# Improving a Two-Helix Grip on a DUF4364 Domain, One Mutation at a Time

The target is a DUF4364 domain-containing protein from Acetoanaerobium, and the binder is a minibinder of 68 residues. Everything below is computed, not measured: the structures are modelled, and the verdicts on binding come from a model's view of the interface. Whether any of these designs binds in reality is unknown.

Target sequence: MFEKSSEELALNKLYILYILNKMQLPLTNGQITNIFIENDLLDYFSLQEYLYQLKEAELVNLTNKNNLDYYSISEKGKIALNYFTNRIDSDKKESLDIFVHKNKENIIRDREVKAEFKKLADGQFDVKLEIIDNNRPYISISLNVPTNKTANIIAENWKNNASNLYSSIIETLIKKP

Starting binder sequence: DPDYRERVLELLIEFMERMQSGDDGVSAEEQELIFEAFILYLNLDDPQGEQKVIRIINRIERIRRRRQ

This is the structural model for those sequences.
């Protein structure tokens, strides 16, 4: 193992921020570790050191839910990533995107995705969509739609694509008008 | 007595706002200096971090005076 320059260490931390930003779901240490170790991105010790430093620098939030620590990018982390994103080679971004797509499906499979609907007295339908982790919803949506067909399409699409839909909703809501 | 981390964050936010405004972009020299400040910000254990950040701020101010 070779010692890395201060610039290479900073780039490795930017890779962590990049992955956290693209995932758009809070991740446990184990989930982050799987992404980085299985893809030979960082060794375990370096990853833990960088996560600690990112948290102490307030670029990453650490939230405890049901005795599990979850990592997410902070608003300060998004500012830093946006400013320095051009320091990440396009080939590297492409590689990181592949790892995000590969692992996002697995992480959603480990979480409970709920989609259900029922007919209301007025003939319309109430559709409820959720992603739940450790008995806590990350997102809960209620929709009123006019037909059984529309309700079923929405529920089925949620079950099959919840992580991407969640990401699209969040991206849309955080954009300034 | 502000933390040098806070000073670096203020610099990053200021430069981000200038680049987004589009009229008074940040020079290539300034971009390299702010990246150096970011590297210092990420190295929380640098005992000379505050001195290095102050030098970077002073260098940036000199660049800005030349552009006026």
């Amino acid at each position: 193992m070779f010692e890395k320059s201060s610039e290479e260490l900073a780039l490795n931390k930017l890779y962590i921020l990049y992955i956290l930003n693209k995932m758009q779901l809070p991740l446990t240490n184990g989930q982050i570790t799987n992404i980085f170790i299985e893809n030979d991105l960082l060794d375990y010790f370096s990853l833990q050191e960088y996560l600690y430093q990112l948290k102490e620098a307030e670029l990453v939030n650490l939230t405890n839910k049901n005795n599990l620590d979850y990592y997410s990018i902070s608003e300060k982390g998004k500012i830093a990533l946006n400013y320095f994103t051009n320091r990440i080679d396009s080939d590297k971004k492409e590689s990181l995107d592949i790892f995000v797509h590969k692992n996002k499906e697995n992480i959603i499979r480990d979480r409970e995705v709920k989609a259900e609907f029922k007919k209301l007295a007025d003939g319309q339908f109430d559709v409820k969509l959720e992603i739940i982790d450790n008995n806590r919803p990350y997102i809960s949506i209620s929709l009123n739609v006019p037909t059984n067909k529309t309700a079923n399409i929405i529920a089925e699409n949620w079950k099959n694509n919840a992580s991407n839909l969640y990401s699209s909703i969040i991206e849309t809501l955080i954009k300034k008008p | 007595d502000p933390d040098y981390r806070e000073r670096v964050l203020e610099l990053l936010i200021e430069f981000m706002e200038r680049m987004q405004s589009g009229d008074d972009g940040v020079s290539a020299e300034e971009q390299e200096l702010i990246f150096e400040a970011f590297i210092l910000y990420l190295n929380l254990d640098d005992p000379q971090g505050e001195q290095k950040v102050i030098r970077i701020i002073n260098r940036i101010e000199r660049i800005r005076r030349r552009r006026q």

The starting design lays two helices against a mostly helical surface of the target. From helix 1, the binder's Leu9 packs on the target's Lys76, Ile13 on Ile79, and Leu12, Phe15 and Met16 on the aromatic pair Tyr83 and Phe84. From helix 2, Phe35 and Phe38 reach into a greasy area around the target's Phe84, while Ile39 and Leu42 cover Ser6, Glu7, Ala10 and Lys13. Polar contacts frame this core. The binder's Glu32 forms a salt bridge with the target's Arg87, and the side chains of Arg5 and Tyr41 hydrogen-bond to the target's backbone at Glu56 and Ala57.

Each mutant below is made from the working design, meaning the best design so far, and is compared with it. The starting design is the first to hold that place.

## Glu6 to Arg

The mutation Glu6 to Arg is predicted to help binding, and the mutant becomes the working design. Position 6 lies near the start of helix 1, where the original glutamate has no steady contact with the target. The new arginine packs on the target's Glu58 and forms a salt bridge with it. The likely reason is charge: a positive side chain suits an acidic neighbor, where a negative one does not. Other contacts appear too, with the binder's Glu10 now bridging to the target's Lys76, Glu17 packing on Ile79 and Gln20 on Tyr83.

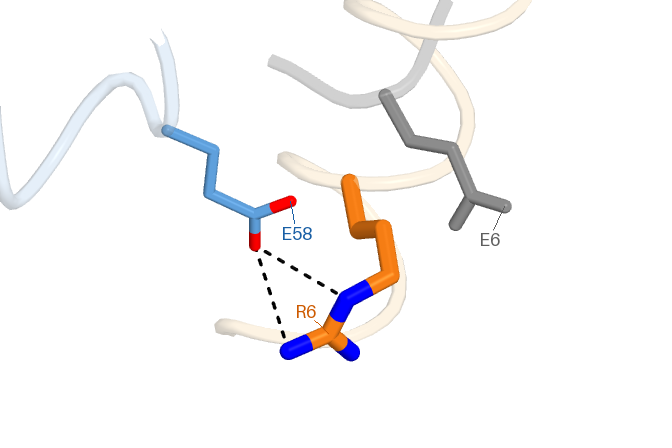
Glu6 to Arg on the binder, with the old side chain in gray, the new one in orange and the target's Glu58 in blue. Only one of the repeated predictions is pictured each time, with dashes for its possible hydrogen bonds; some don't hold up in repeat predictions, and the text doesn't count them.

## Phe35 to Pro

Scored against the working design, the Phe35 to Pro mutant is judged worse in predicted binding, so the working design stays. Phe35 sits in helix 2 and packs on the target's Glu7, Phe84 and Arg87. Proline keeps only the contact with Phe84. Two neighboring links to Arg87 also vanish: the hydrogen bond from the backbone of the binder's Gln31 and the salt bridge from Glu32. Proline is small, not aromatic and a poor fit within a helix, which probably explains the loss. A few new contacts, such as the binder's Met19 on Tyr83, don't make up for it.

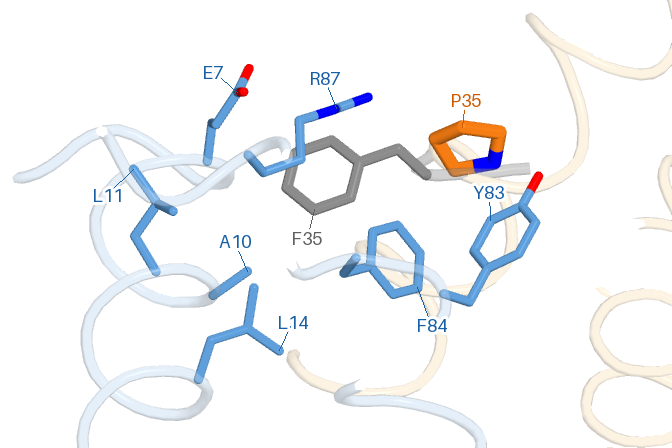
Phe35 to Pro on the binder, near the target's Glu7, Ala10, Leu11, Leu14, Tyr83, Phe84 and Arg87.

## Glu17 to Thr with Leu42 to Asp

With Glu17 to Thr and Leu42 to Asp together, the binder is expected to bind far less tightly, and the working design is unchanged. Before the change, Glu17 in helix 1 packs on the target's Ile79, and Leu42 at the end of helix 2 packs on Ala10 and Lys13. The model doesn't place either new side chain with confidence, so their contacts can't be read. A charged aspartate is plausibly a poor replacement for a greasy leucine beside Ala10, but the pair can't show how much each mutation costs.

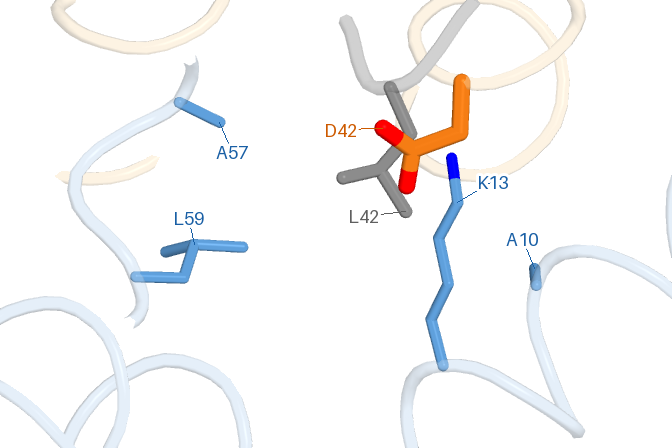
Leu42 to Asp on the binder, near the target's Ala10, Lys13, Ala57 and Leu59.

## Ile34 to Phe

The mutation Ile34 to Phe is predicted to hurt binding, and the working design stays. Ile34 sits in helix 2 and packs on the target's Tyr83 and Phe84. The phenylalanine touches the same two residues, so the direct contacts alone don't account for the result. The change seen elsewhere is mixed: the binder's Glu10 loses its salt bridge with the target's Lys76, while Met16 gains contact with Ile79. Perhaps the bulkier ring is harder to accommodate here.

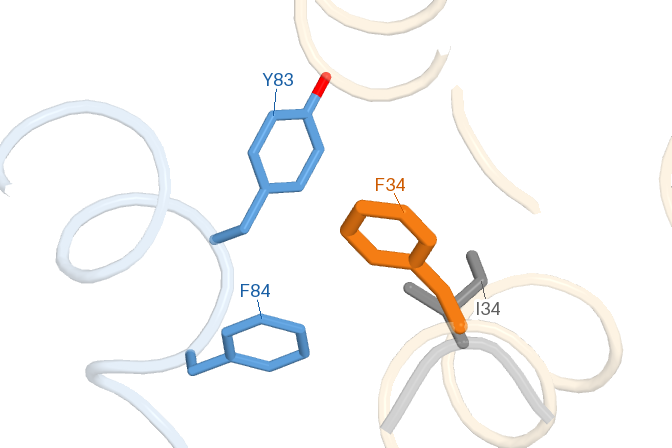
Ile34 to Phe on the binder, near the target's Tyr83 and Phe84.

## Ile13 to Met with Phe38 to Ile

Scored against the working design, the mutant with Ile13 to Met and Phe38 to Ile is judged worse in predicted binding, and it is not carried forward. Ile13, in helix 1, packs on the target's Lys76 and Ile79. Phe38, in helix 2, fills a greasy area made by Leu14, Leu59, Ala80 and Phe84. Neither replacement is modelled with confidence. Isoleucine is smaller than phenylalanine and lacks its ring, which may leave that area less well filled, but the two mutations can't be separated here.

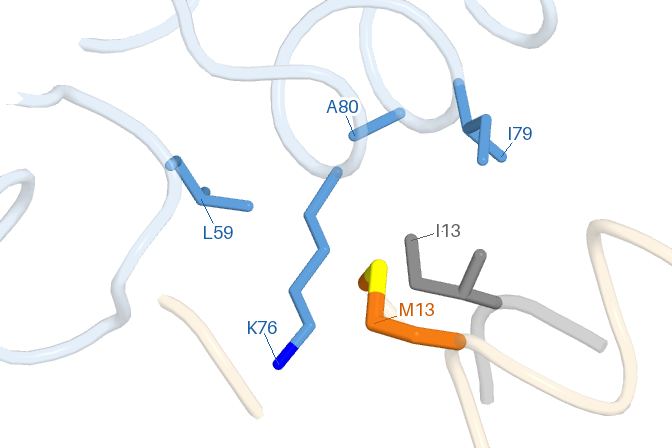
Ile13 to Met on the binder, near the target's Leu59, Lys76, Ile79 and Ala80.

## Leu9 to Glu

With Leu9 to Glu, the binder is expected to bind less tightly, so the working design stays. Leu9, in helix 1, packs on the target's Glu58 and Lys76. The new glutamate does form a salt bridge with Lys76, as its charge would suggest. But the binder shifts in its pose, and two existing salt bridges disappear: Arg6 with the target's Glu58, and Glu10 with that same Lys76. The new charge pair seems to replace good contacts rather than add to them.

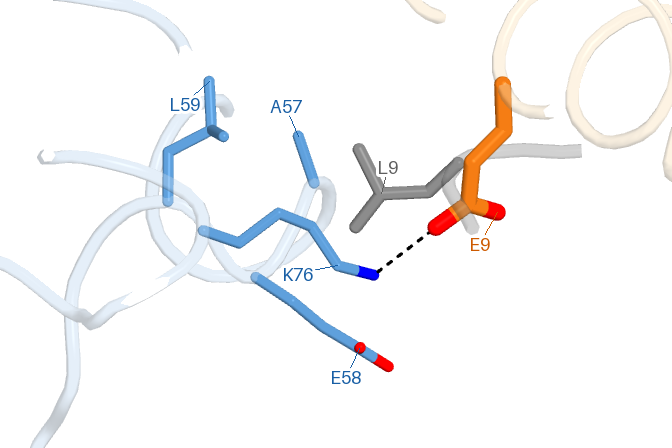
Leu9 to Glu on the binder, near the target's Ala57, Glu58, Leu59 and Lys76.

## Leu9 to Phe with Ile39 to Val

The mutations Leu9 to Phe and Ile39 to Val together are predicted to hurt binding, and the working design is kept. Phe9 still packs on the target's Lys76 but exchanges Glu58 for Leu59. In helix 2, Ile39 packs on the target's Ser6 and Glu7, while the shorter valine reaches only Ser6. Away from these positions, the binder's Ile13 loses Lys76 and Leu44 loses Gln53. Valine's smaller size may contribute, though the pair leaves the blame undivided.

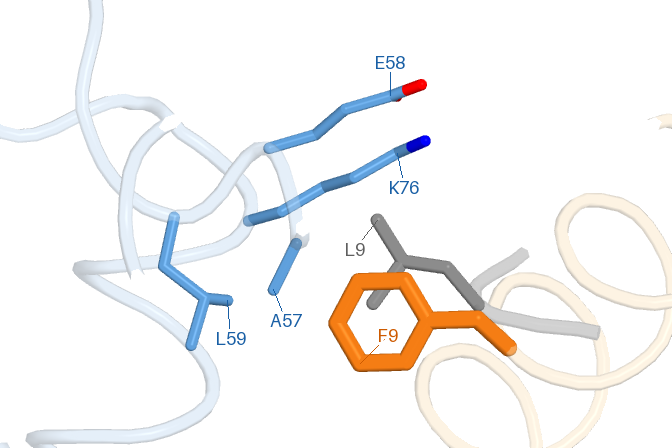
Leu9 to Phe on the binder, near the target's Ala57, Glu58, Leu59 and Lys76.

## Phe35 to His with Leu44 to His

Scored against the working design, the mutant with Phe35 to His and Leu44 to His is judged worse in predicted binding, and it is set aside. Phe35 packs on the target's Glu7, Phe84 and Arg87. Leu44, in the loop after helix 2, packs on Tyr52 and Gln53. Neither histidine has a confident position in the model. Histidine is more polar than either residue it replaces, so weaker greasy packing is a reasonable guess, but not one the contacts can confirm.

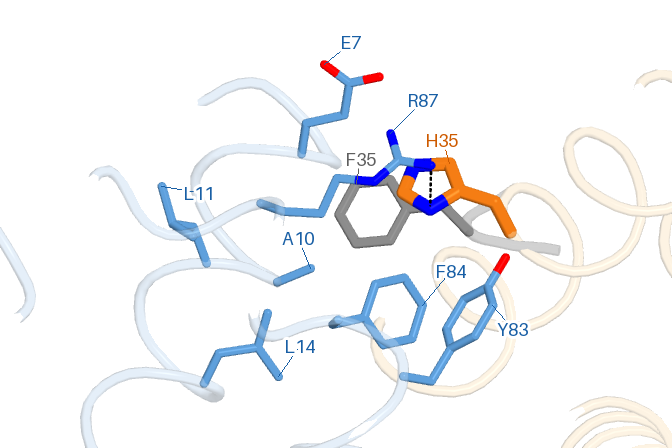
Phe35 to His on the binder, near the target's Glu7, Ala10, Leu11, Leu14, Tyr83, Phe84 and Arg87.

## Phe38 to Met

With Phe38 to Met, the binder is expected to bind less tightly, and the working design remains in place. This mutation tests position 38 alone. Phenylalanine touches the target's Leu14, Leu59, Ala80 and Phe84, while methionine holds on to Phe84 only. Methionine is greasy too, so polarity isn't the issue. More likely, its slim, flexible chain fills the space less well than a flat ring.

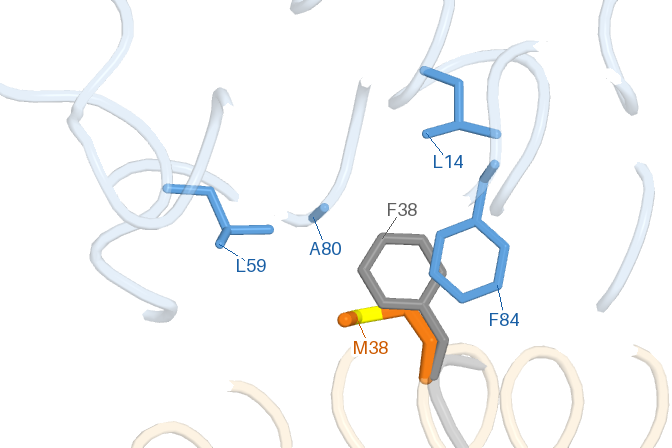
Phe38 to Met on the binder, near the target's Leu14, Leu59, Ala80 and Phe84.

## Phe38 to Leu

The mutation Phe38 to Leu is predicted to hurt binding, so the working design stays. Leucine, like methionine, keeps only the target's Phe84 out of the four original contacts, and its smaller size is the likely reason. The surroundings suffer as well. Two hydrogen bonds are lost, one from the backbone of the binder's Gln31 to the target's Arg87 and one from the side chain of Tyr41 to the backbone of Ala57. The binder's Glu10 also ends up close to the target's Glu58, which has the same charge.

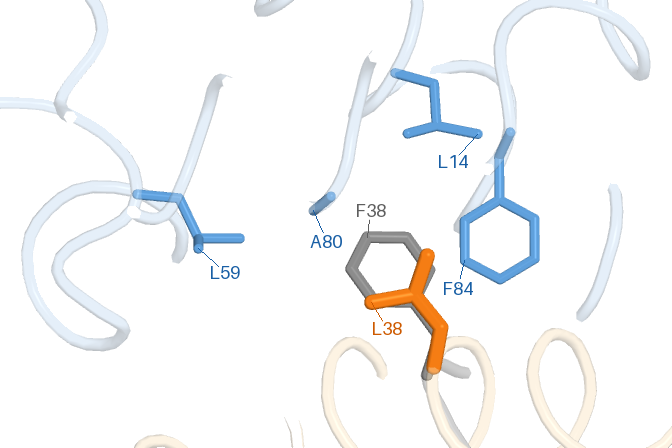
Phe38 to Leu on the binder, near the target's Leu14, Leu59, Ala80 and Phe84.

## Asp1 to Ser with Ile13 to Val

Scored against the working design, the mutant with Asp1 to Ser and Ile13 to Val is judged better in predicted binding, and it becomes the working design. Residue 1 has no steady contact with the target before or after. Val13 packs on the target's Lys76 and Ile79, just as isoleucine does. Nearby, the binder's Leu9 gains Leu59 and Met16 gains Ala80, while Glu10 now packs on Lys76 instead of forming a salt bridge with it. These shifts don't clearly explain the gain, and neither mutation can claim it alone.

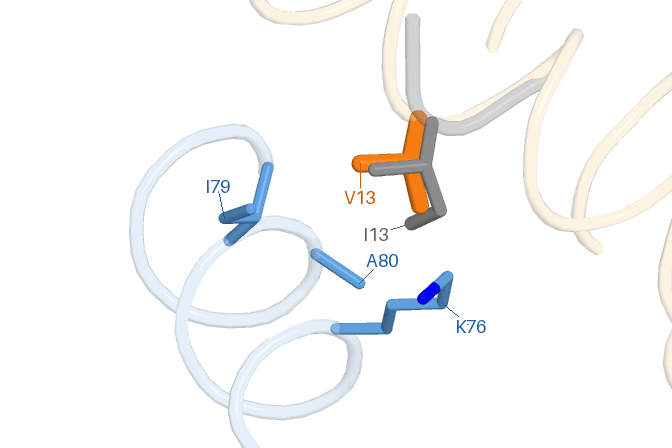
Ile13 to Val on the binder, near the target's Lys76, Ile79 and Ala80.

## Ile34 to Phe, in the new working design

With Ile34 to Phe tried again, now alongside Arg6, Ser1 and Val13, the binder is expected to bind far less tightly, and the working design stays. This time the phenylalanine makes only a faint contact with the target's Phe84 and none with Tyr83. The binder's Arg6 also loses its packing and salt bridge with Glu58, and Leu9 lets go of Glu58. The larger ring seems not to fit where the compact isoleucine does.

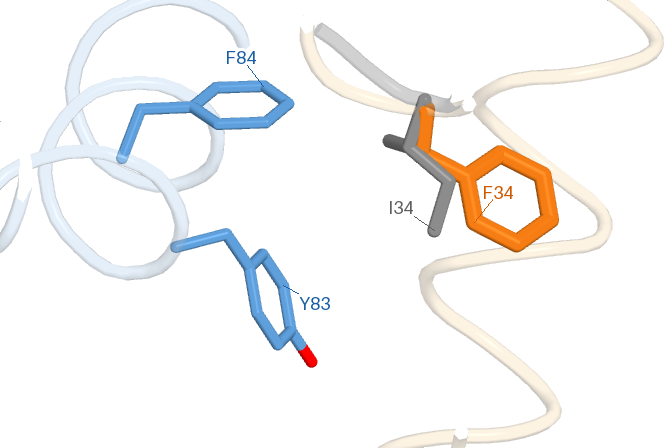
Ile34 to Phe on the binder in its second setting, near the target's Tyr83 and Phe84.

## Glu17 to Phe

The mutation Glu17 to Phe is predicted to hurt binding badly, and the working design is retained. Glu17 packs on the target's Ile79 from helix 1. A greasy ring might look like a better partner for isoleucine, yet Phe17 hardly meets it. The binder's Leu9 and Leu44 also lose contacts, with Leu59 and Glu56 respectively. The ring's bulk may be awkward here, though the contacts don't fully explain so large a drop.

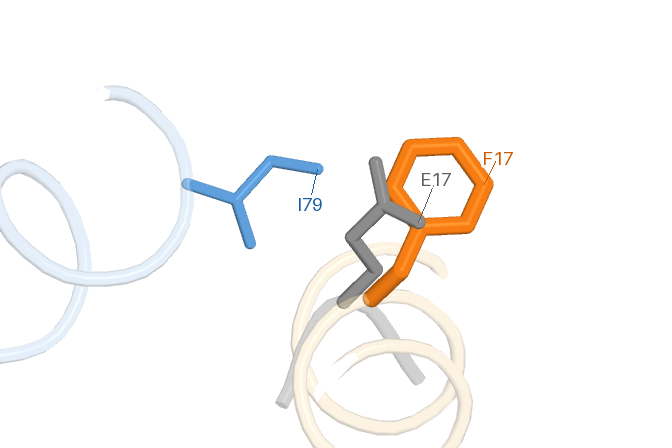
Glu17 to Phe on the binder, near the target's Ile79.

## Met16 to Ala with Gln20 to Gly

Scored against the working design, the mutant with Met16 to Ala and Gln20 to Gly is judged far worse in predicted binding, and it goes no further. Met16, in helix 1, packs on the target's Ala80, Tyr83 and Phe84, and Gln20 packs on Tyr83. Ala16 makes only slight contact with Ile79 and Tyr83, and Gly20 has no steady contact at all. Both replacements cut side chains short, which probably leaves the surface around Tyr83 poorly covered. The binder's Arg6 and Leu9 lose Glu58 too. This pair doesn't show which mutation matters more.

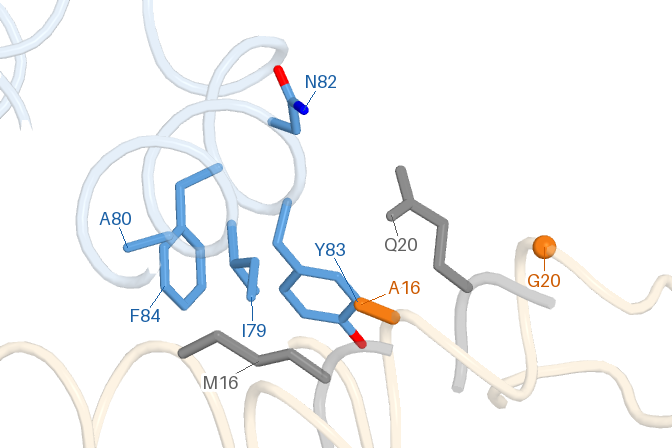
Met16 to Ala and Gln20 to Gly on the binder, near the target's Ile79, Ala80, Asn82, Tyr83 and Phe84.

## Phe35 to Tyr

With Phe35 to Tyr, the binder is expected to bind less tightly, so the working design stays. In this design Phe35 packs on the target's Glu7, Ala10, Phe84 and Arg87. Tyrosine keeps all of them but Ala10, and the binder's Glu10 loses its packing on Lys76. Tyrosine is still aromatic, so the added polar hydroxyl is the likelier problem, although the change in contacts is small.

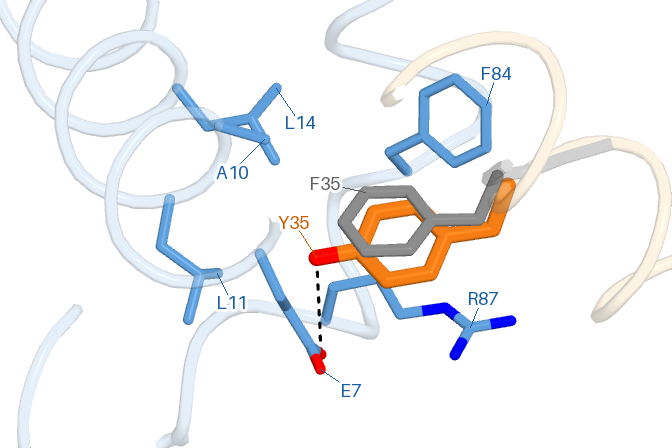
Phe35 to Tyr on the binder, near the target's Glu7, Ala10, Leu11, Leu14, Phe84 and Arg87.

## Phe35 to Trp

The mutation Phe35 to Trp is predicted to help binding, and the mutant becomes the working design. Tryptophan keeps every contact phenylalanine makes with the target, adds packing on Leu11 and Leu14, and gains a hydrogen bond to Glu7. Its larger aromatic surface probably covers more of this greasy area, while its one polar group finds a partner.

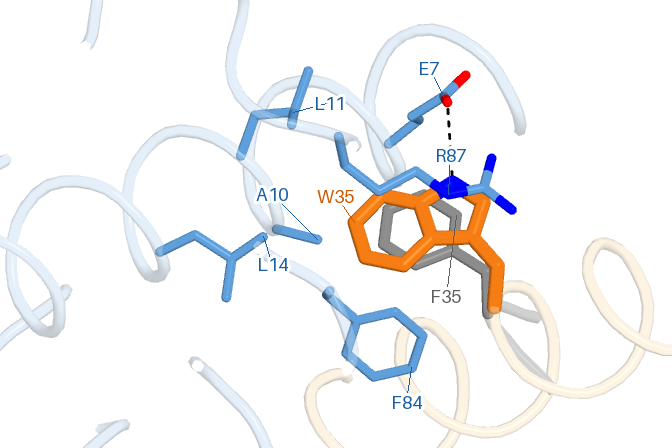
Phe35 to Trp on the binder, near the target's Glu7, Ala10, Leu11, Leu14, Phe84 and Arg87.

## Met16 to Ala

Scored against the working design, the Met16 to Ala mutant is judged far worse in predicted binding, and the working design stands. Here the mutation is tested without any change at Gln20. Met16 packs on the target's Ala80, Tyr83 and Phe84, and alanine has no steady contact with any of them. The pose shifts: the binder's Arg6 and Leu9 lose Glu58, while Pro47 and Gln51 pick up contacts around Glu56, Ala57 and Lys76. Alanine is probably too short to hold this part of the interface together.

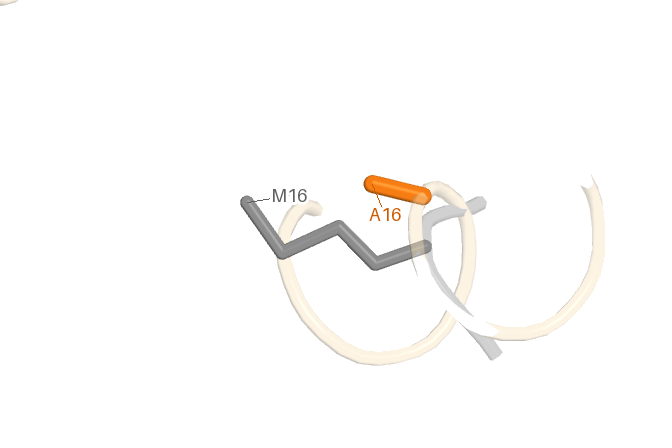
Met16 to Ala on the binder, where no target residue lies close enough to be drawn.

## The final design

The best design overall is the Phe35 to Trp mutant, which differs from the start by Asp1 to Ser, Glu6 to Arg, Ile13 to Val and Phe35 to Trp. It is predicted to bind far more tightly than the starting design, and its interface is modelled with confidence.

Final binder sequence: SPDYRRRVLELLVEFMERMQSGDDGVSAEEQELIWEAFILYLNLDDPQGEQKVIRIINRIERIRRRRQ

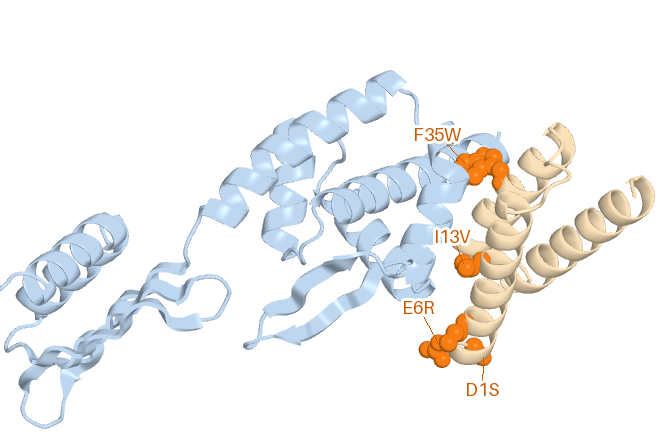
The whole final complex, with the target in pale blue, the binder in pale orange and the side chains that differ from the start as orange spheres.

## What this target wants from a binder

The predictions favor a greasy core with well-placed charges at its edge. At the core, position 35 wants a large aromatic side chain. Tryptophan does best, tyrosine and proline fall short of phenylalanine, and histidine fares poorly in a pair. Position 38 wants phenylalanine: methionine and leucine each lose most of its contacts, and isoleucine does no better in a pair. Met16 deserves particular protection, since alanine alone is predicted to be very costly.

Size matters in the other direction too. Position 34 favors isoleucine over phenylalanine in both settings tried, and position 17 does not welcome phenylalanine. Position 13 accepts valine, at least alongside Ser1. Leu9 is best left alone: glutamate is worse there, and phenylalanine is worse when paired with Ile39 to Val.

At the edge, an arginine at position 6 suits the target's acidic Glu58, and the binder's Glu32 pairs with Arg87. A new charge is not a gain in itself, however, as Leu9 to Glu suggests. The evidence on Leu42, Leu44, Ile39 and Gln20 is less certain, because each was changed only together with another residue. Keeping them is the cautious choice.